Swapping side chains on a minibinder for a DUF6083 protein

A proline at the start of a short helix sits at the heart of this target's site, with leucines nearby and arginines farther along the helix. The target is a DUF6083 domain-containing protein from an unclassified Streptomyces, and the sequence shown may be just one domain of it.

Target sequence: MTTTAVAVAGTYSEDATCPSCGLPGELWTTPTDEHVLLESNDPAAPLRVGAVPGPYRWIIMGHRAHPAPEAADLTAVCHVSHAAVCPRMPLGSVPPSLLRRRRLNEARYECARLTCDANE

The starting minibinder has 71 residues: SEEWKSQAKNYMRELAEETEATKSPLKKMKLLRQARNTAHSYLTQAERLAFGQEMIKNYPGIGIGEVIISN

The predicted pose of the binder on its target:
Amino acid sequence: MTTTAVAVAGTYSEDATCPSCGLPGELWTTPTDEHVLLESNDPAAPLRVGAVPGPYRWIIMGHRAHPAPEAADLTAVCHVSHAAVCPRMPLGSVPPSLLRRRRLNEARYECARLTCDANE
Amino acid sequence: SEEWKSQAKNYMRELAEETEATKSPLKKMKLLRQARNTAHSYLTQAERLAFGQEMIKNYPGIGIGEVIISN
Repeated sequence: MTTTAVAVAGTYSEDATCPSCGLPGELWTTPTDEHVLLESNDPAAPLRVGAVPGPYRWIIMGHRAHPAPEAADLTAVCHVSHAAVCPRMPLGSVPPSLLRRRRLNEARYECARLTCDANE
Repeated sequence: SEEWKSQAKNYMRELAEETEATKSPLKKMKLLRQARNTAHSYLTQAERLAFGQEMIKNYPGIGIGEVIISN
């Protein structure tokens, strides 16, 4: 019998930006006191375990981000690391199941770059 | 990997469906660019030729197979 811990979203994270692409994310602390930048979830439609390939899964437990490569509950709330879908990452390095999210980030990155160029 | 190539092909089929459903020429162009970039990132030239020919047959007239094949 398992009792799946419900992630405490947003309470113990910091807003941060990716140093490579500048897009915003949520900075979380891991159990070993390291940091990981996670993609923000839409509260109305959060990512679920079944939508994220195992090596890229993170879950929030005990106010920390845990890698969850073998999570069994496909419907549990899940995060993906920003690094997996960063628009500066080479496209062929992205798992194809994440290409839709990568495309969204590419559009955001392009829009931000064009807005910055236009204002200068 | 062969699994990633299969998944990338499925993604490009989804892009084709979106292209057929979209009326905006600008959005169509962006979808086709995404398909070209995906094909070049995950498939060899020989694989792009074979898959692009399949896409010309299955999605005629929208340009997706042609951009998959192109350099």

Nothing here is measured: every structure is a model, and every effect on binding comes from computation.

The binder meets the target with two helices. The first lies across the target's Pro96 and reaches its Arg100 and Arg103, while the second faces the target's Leu91, Leu99 and Glu106. Each round makes one or two swaps in the parent sequence, meaning the best binder so far, and compares the variant with it.

Round 1. The binder's Trp4 rests against target residues Ser93 to Pro96, and its Glu18 forms a salt bridge with the target's Arg103. What's the binding verdict on p.Trp4Val with p.Glu18Gly? Prediction: unfavorable, with much weaker binding. The model cannot place the variant reliably. Valine offers far less surface than tryptophan, and glycine removes a charge while loosening the helix, so either swap could be responsible.

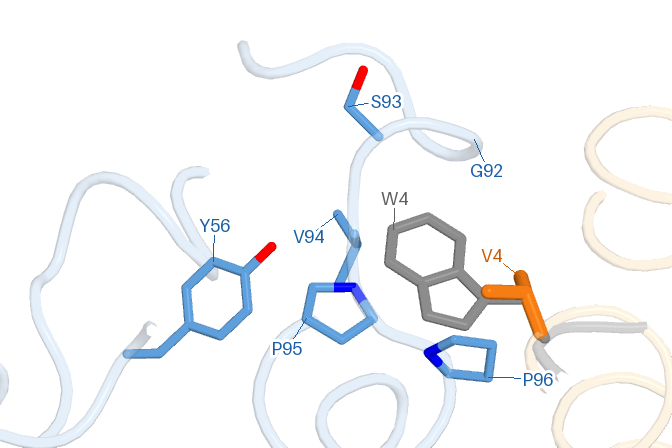
The p.Trp4Val swap on the parent's pose near target Ser93 to Pro96, with the old side chain gray, the new one orange and target residues blue. These views use one predicted model apiece and draw its polar contacts as dashes; the text counts only contacts that most of the models share.

Round 2. The binder's Glu14 pairs with the target's Arg100, and its Asn37 grazes the target's Leu91. After p.Glu14Leu and p.Asn37His, how well does this binder bind? Prediction: probably far less well than before. No dependable arrangement of the two proteins emerges. Leucine cannot form a salt bridge, which is a plausible cause, although the bulkier histidine may contribute.

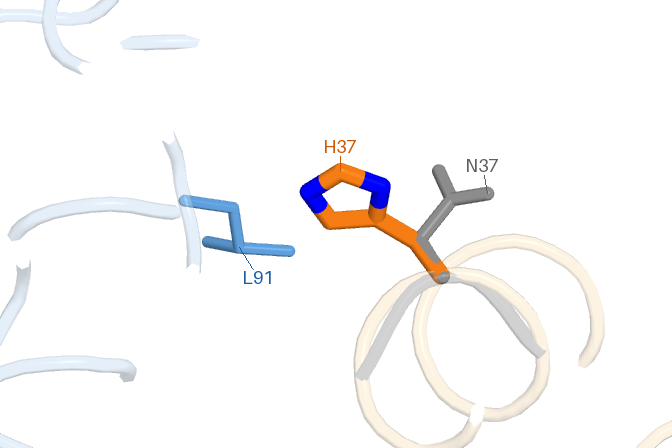
The p.Asn37His swap on the parent's pose, beside target Leu91.

Round 3. Gln7 of the binder lies against the target's Pro96, two helical turns from the bridge between binder Glu14 and target Arg100. Is the variant with p.Gln7Lys and p.Glu14Asp a weaker or stronger partner for the target? Prediction: much weaker, it appears. Its position on the target is uncertain. Aspartate keeps the charge but may be too short for the bridge, and lysine brings positive charge toward an arginine-rich site. This round cannot separate the two effects.

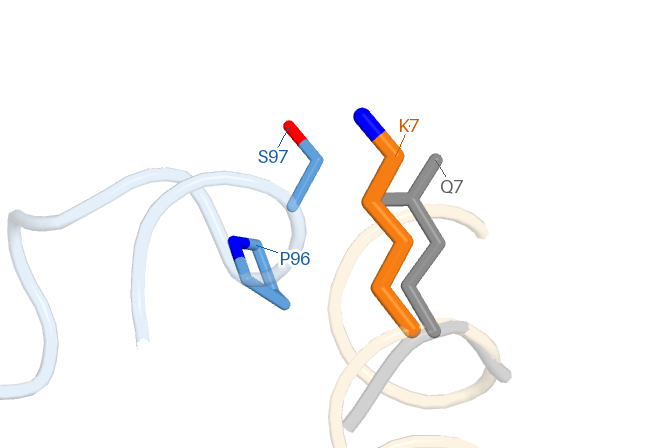
The p.Gln7Lys swap on the parent's pose, with target Pro96 and Ser97.

Round 4. On the binder's second helix, Leu31 just reaches the target's Arg103, and Thr38 brushes its Leu91 and Leu99. If we make p.Leu31Ile and p.Thr38Asp, do we lose affinity? Prediction: yes, affinity falls steeply. The model finds no convincing complex. Isoleucine is the milder change, so suspicion falls on the aspartate, whose charge would be costly to bury beside two leucines. Neither swap is tested alone, however.

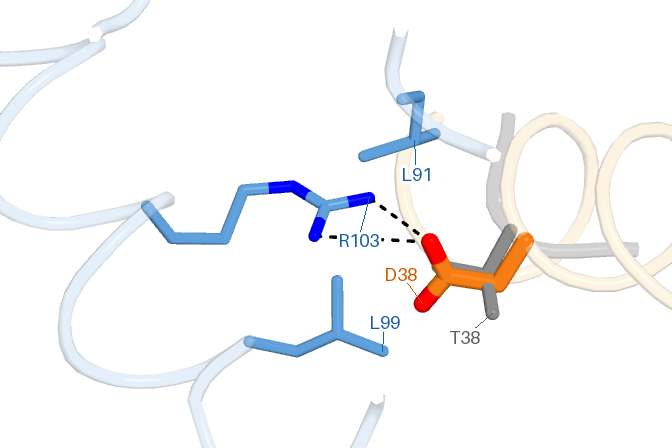
The p.Thr38Asp swap among target Leu91, Leu99 and Arg103.

Round 5. The target's Arg103 has a salt bridge to binder Glu18 and a glancing contact with binder Leu31. Can you tell whether p.Glu18Trp with p.Leu31Glu damages the interface? Prediction: yes, binding likely suffers badly. The variant has no trustworthy placement. Tryptophan can stack on arginine and a new glutamate could in principle pair with it, but apparently neither makes up for the original arrangement.

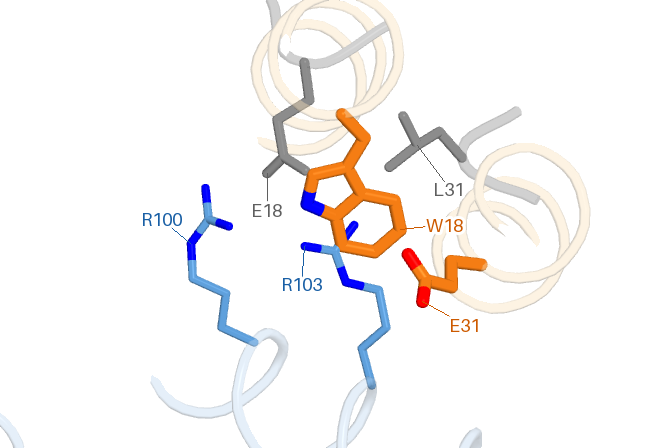
The p.Glu18Trp and p.Leu31Glu swaps on the parent's pose, near target Arg100 and Arg103.

Round 6. Now the binder's Glu18, the partner of target Arg103, changes alone. Does the p.Glu18Asn variant retain less affinity than the parent sequence? Prediction: yes, it retains far less. The model cannot settle on a binding position. Asparagine is polar but shorter and uncharged, suggesting that this position needs glutamate's charge, its reach or both. That also fits the glycine and tryptophan variants.

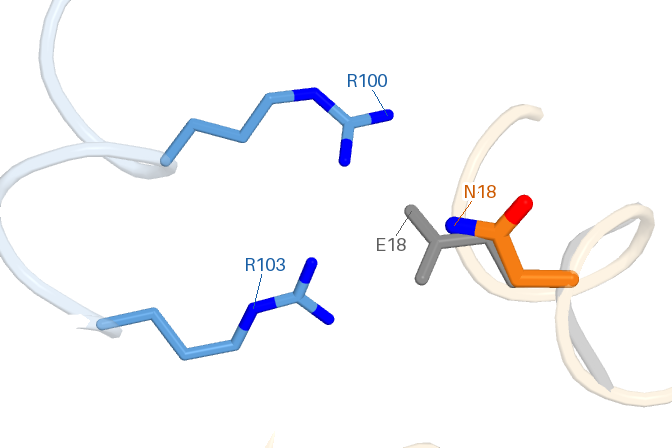
The p.Glu18Asn swap on the parent's pose, with target Arg100 and Arg103.

Round 7. The binder's Asn37 makes only slight contact with the target's Leu91. What's the binding verdict on p.Asn37Asp? Prediction: favorable, with stronger binding. Asp37 still only skims Leu91, but elsewhere the binder's Tyr11 gains a hydrogen bond to the target's Arg103. The local contacts do not explain the gain, though a compact negative side chain may suit the positively charged site. This variant becomes the parent sequence.

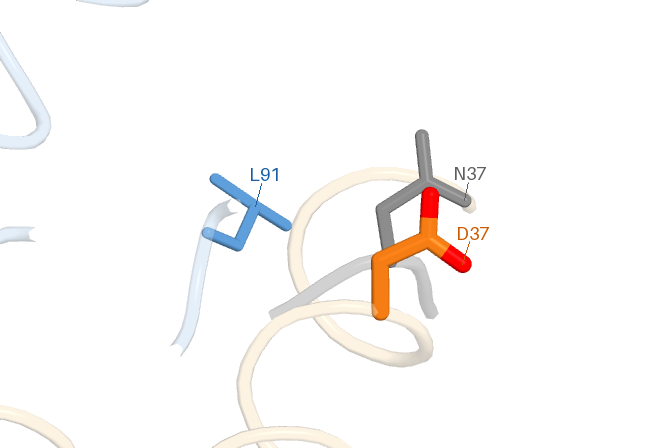
The p.Asn37Asp swap next to target Leu91.

Round 8. The binder's Leu15 lightly touches the target's Arg103, and its Gln34 leans on the same arginine. After p.Leu15Gln and p.Gln34Asn, how well does this binder bind? Prediction: probably less well than before. Gln15 now grazes target Arg100. Asn34 stays against Arg103 and adds a backbone hydrogen bond with it, and binder Thr38 also hydrogen-bonds to that arginine. Meanwhile, binder Glu18 shifts its salt bridge from Arg103 to Arg100. The new hydrogen bonds seem not to repay this rearrangement, and the parent sequence stays.

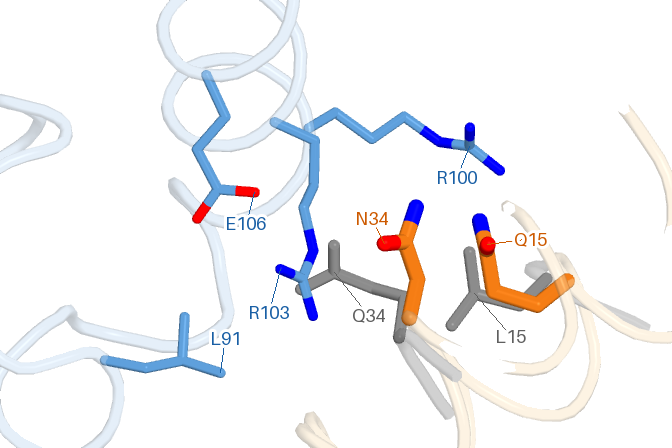
The p.Gln34Asn and p.Leu15Gln swaps, with target Arg100, Arg103 and Glu106.

Round 9. The binder's Tyr42 nestles among the target's Leu91, Gly92, Pro96 and Leu99, hydrogen-bonding to the backbone at Leu91 and Val94. Is the p.Tyr42Trp variant a weaker or stronger partner? Prediction: far weaker, it appears. No credible docked structure results. Tryptophan is larger and lacks the hydroxyl, so it probably can neither fit the niche nor reproduce those bonds.

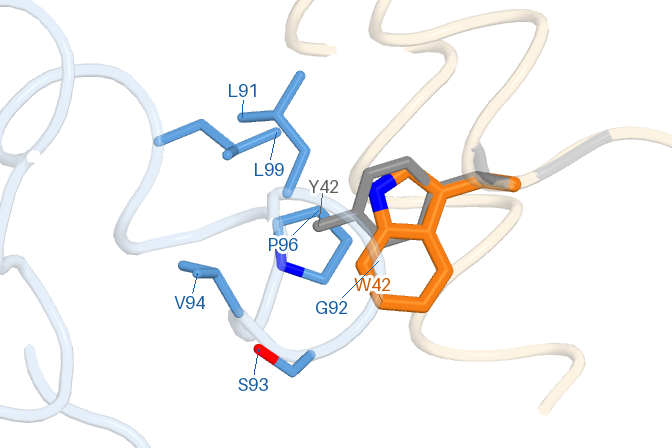
The p.Tyr42Trp swap on the parent's pose, amid target Leu91, Val94, Pro96 and Leu99.

Round 10. The binder's Ala8 sits against target Pro96, and its Gln34 against target Arg103. If we make p.Ala8Lys and p.Gln34Arg, do we lose affinity? Prediction: yes, it drops sharply. The model is unsure where the binder belongs. Lysine may crowd the proline, and both swaps add positive charge facing a positive surface.

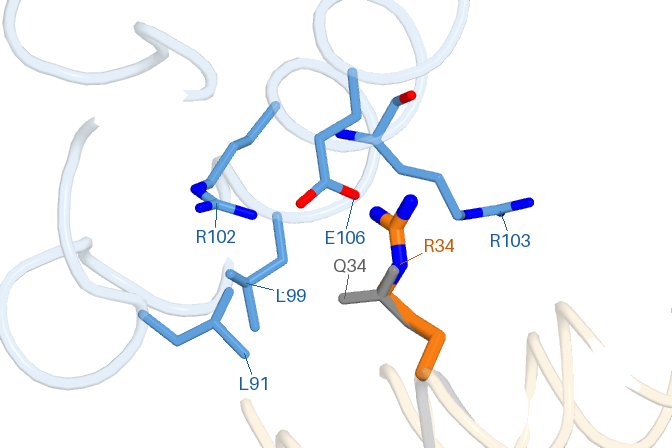
The p.Gln34Arg swap on the parent's pose, near target Arg102, Arg103 and Glu106.

Round 11. Binder Glu14 bridges to the target's Arg100, while binder Gln34 contacts its Arg103. Does p.Glu14Asn with p.Gln34Phe damage the interface? Prediction: yes, binding likely suffers greatly. The modelled complex is too uncertain to yield contacts. Asparagine gives up the charge needed for the bridge, which could be enough, so the pair says little about phenylalanine by itself.

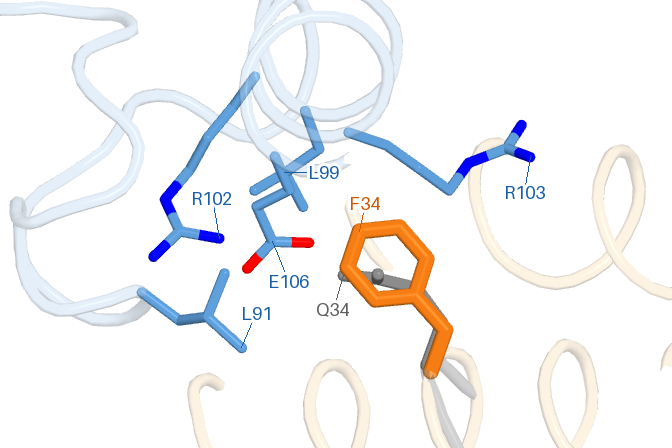
The p.Gln34Phe swap on the parent's pose, with target Leu91, Arg103 and Glu106.

Round 12. The binder's Gln7, which lies on target Pro96, is the only residue to change this time. Does the p.Gln7Lys variant retain less affinity than the parent sequence? Prediction: yes, much less. The binder again lacks a well-defined position. Lysine alone is enough to cause a large loss in this parent, so round 3 cannot be read as evidence against aspartate at position 14 specifically.

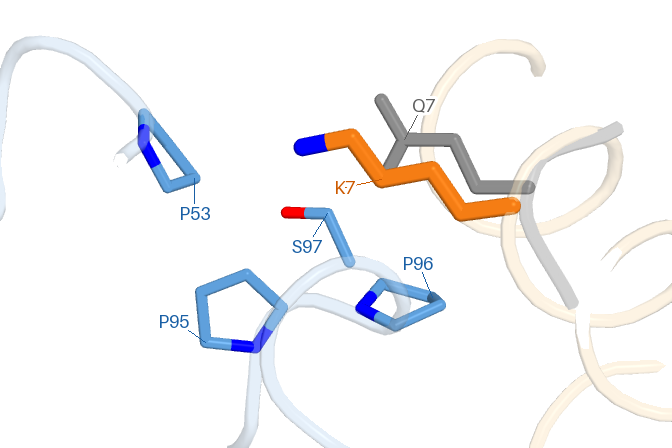
The p.Gln7Lys swap on the parent's pose, beside target Pro95, Pro96 and Ser97.

Round 13. Consider the same contact between binder Gln7 and target Pro96. What's the binding verdict on p.Gln7Tyr? Prediction: unfavorable, with far weaker binding. Aromatic rings often stack well on proline, yet no reliable complex appears. Tyrosine is neutral, so charge cannot explain both losses at this position. Glutamine's particular size and polar amide may be what fits.

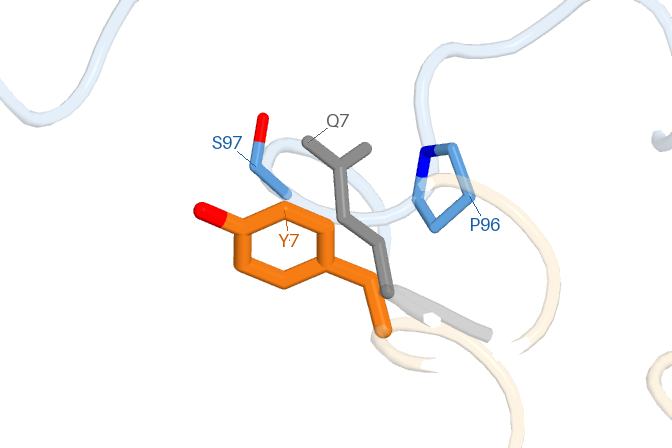
The p.Gln7Tyr swap near target Pro96 and Ser97.

Round 14. The binder's Gln34 rests on the target's Arg103. After p.Gln34Arg alone, how well does this binder bind? Prediction: probably much less well than before. The model offers no firm placement. Although the target's Glu106 is nearby, repulsion from its Arg102 and Arg103 may dominate. This swap could account for round 10 without any help from the lysine.

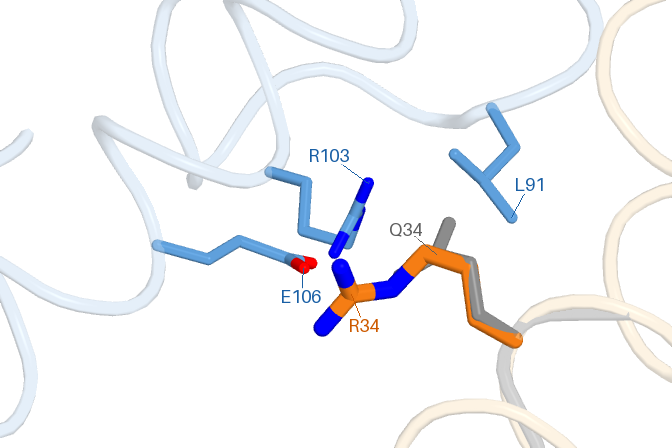
The p.Gln34Arg swap on the parent's pose, with target Leu91, Arg103 and Glu106.

Round 15. Binder Gln34 contacts target Arg103, and one turn along, binder Thr38 brushes target Leu91 and Leu99. Is the variant with p.Gln34Phe and p.Thr38Val a weaker or stronger partner? Prediction: stronger, it appears. Phe34 spreads across the target's Leu91, Arg103 and Glu106, while Val38 settles against its Leu99. Valine resembles threonine with a methyl in place of the hydroxyl, so together the swaps plausibly bury more nonpolar surface, though neither can claim the gain alone. Phenylalanine's presence here also points toward the Glu14 swap as the trouble in round 11. Both swaps join the parent sequence.

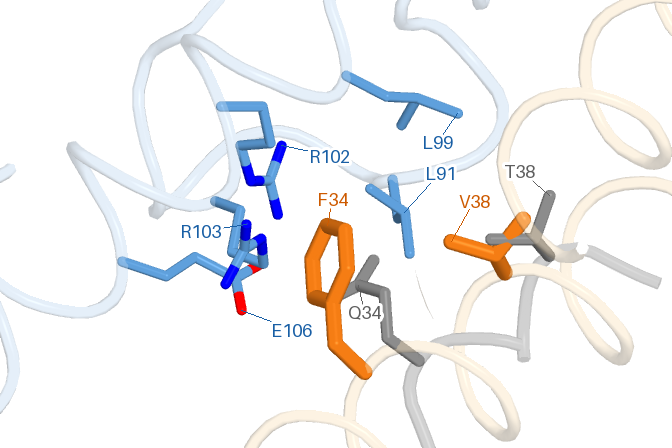
The p.Gln34Phe and p.Thr38Val swaps, with target Leu91, Leu99, Arg103 and Glu106.

Round 16. In this parent, binder Ala8 only grazes target Pro96, as binder Asp37 does target Leu91. If we make p.Ala8Leu and p.Asp37Glu, do we lose affinity? Prediction: yes, affinity falls a long way. The binder adopts a different pose, with Leu8 against the target's Met89 and Glu37 against its Val36, hydrogen-bonding to the backbone of target Leu37. Both side chains grow, and one or both may no longer fit the original arrangement.

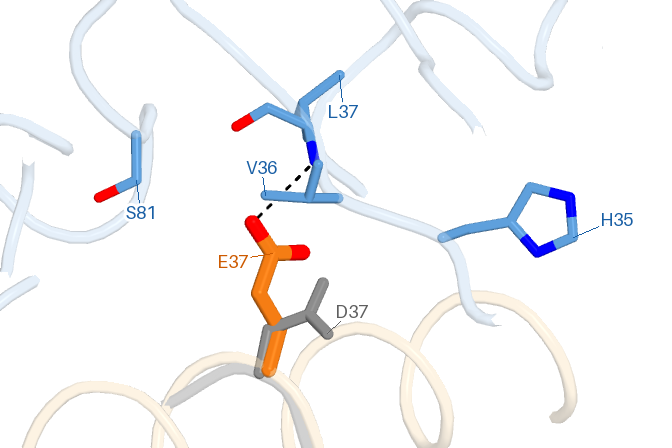
The p.Asp37Glu swap with the old binder laid onto the variant's pose, near target His35, Val36 and Leu37.

Round 17. The binder's Trp4 covers the target's Ser93, Val94, Pro95 and Pro96. Does p.Trp4Arg damage the interface? Prediction: yes, binding likely suffers. Arg4 keeps contact with Pro96 and hydrogen-bonds to the backbone of target Gly92, but loses the other three contacts. One polar bond seems a poor trade for a broad ring spread over this stretch, and the parent sequence stays.

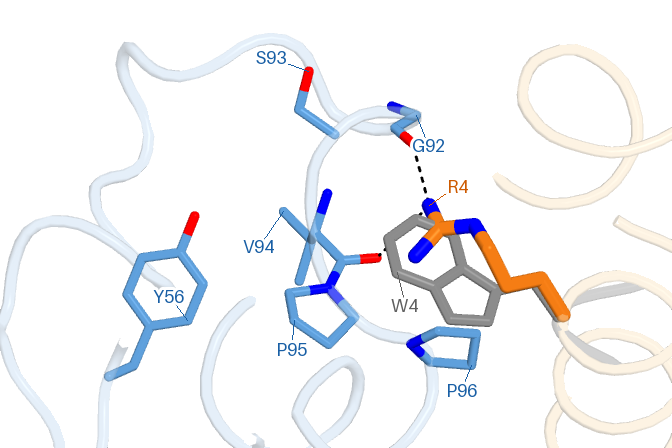
The p.Trp4Arg swap beside target Gly92 to Pro96.

The best design overall comes from round 15 and carries p.Gln34Phe, p.Asn37Asp and p.Thr38Val. Its interface is modelled with confidence, and it is predicted to bind far better than the starting design.

Final sequence: SEEWKSQAKNYMRELAEETEATKSPLKKMKLLRFARDVAHSYLTQAERLAFGQEMIKNYPGIGIGEVIISN

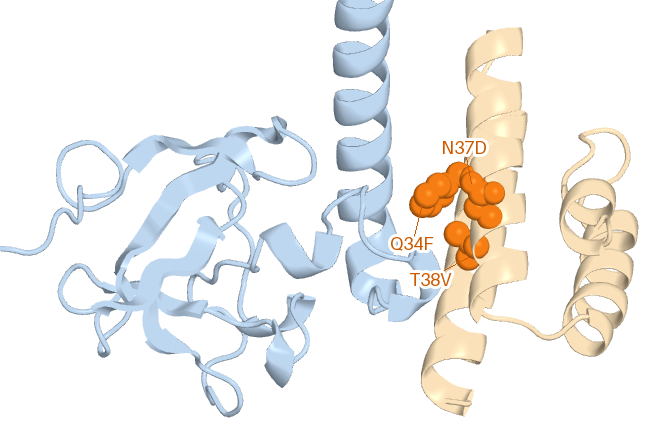
The whole final complex, with the target pale blue, the binder pale orange and the side chains that differ from the start as orange spheres.

What does this target want from a binder? Around the target's Pro96, the predictions favor a broad aromatic ring at binder position 4, glutamine at 7, and tyrosine at 42, whose hydroxyl can reach the target's backbone. For the target's Arg100 and Arg103, they favor glutamates at binder positions 14 and 18, supported by Tyr11 and Leu15, with the clearest evidence at 18. Over the target's Leu91 and Leu99, they favor the nonpolar pair Phe34 and Val38, with the binder's Ser41 against Leu91 and a short, negative Asp37 at the edge.

The predictions argue against adding positive charge at binder positions 4, 7 or 34, giving up either salt bridge, or placing larger rings at 7 or 42. More tentatively, since these swaps come only in pairs, they also discourage a charge at 38 and larger side chains at 8 or 37.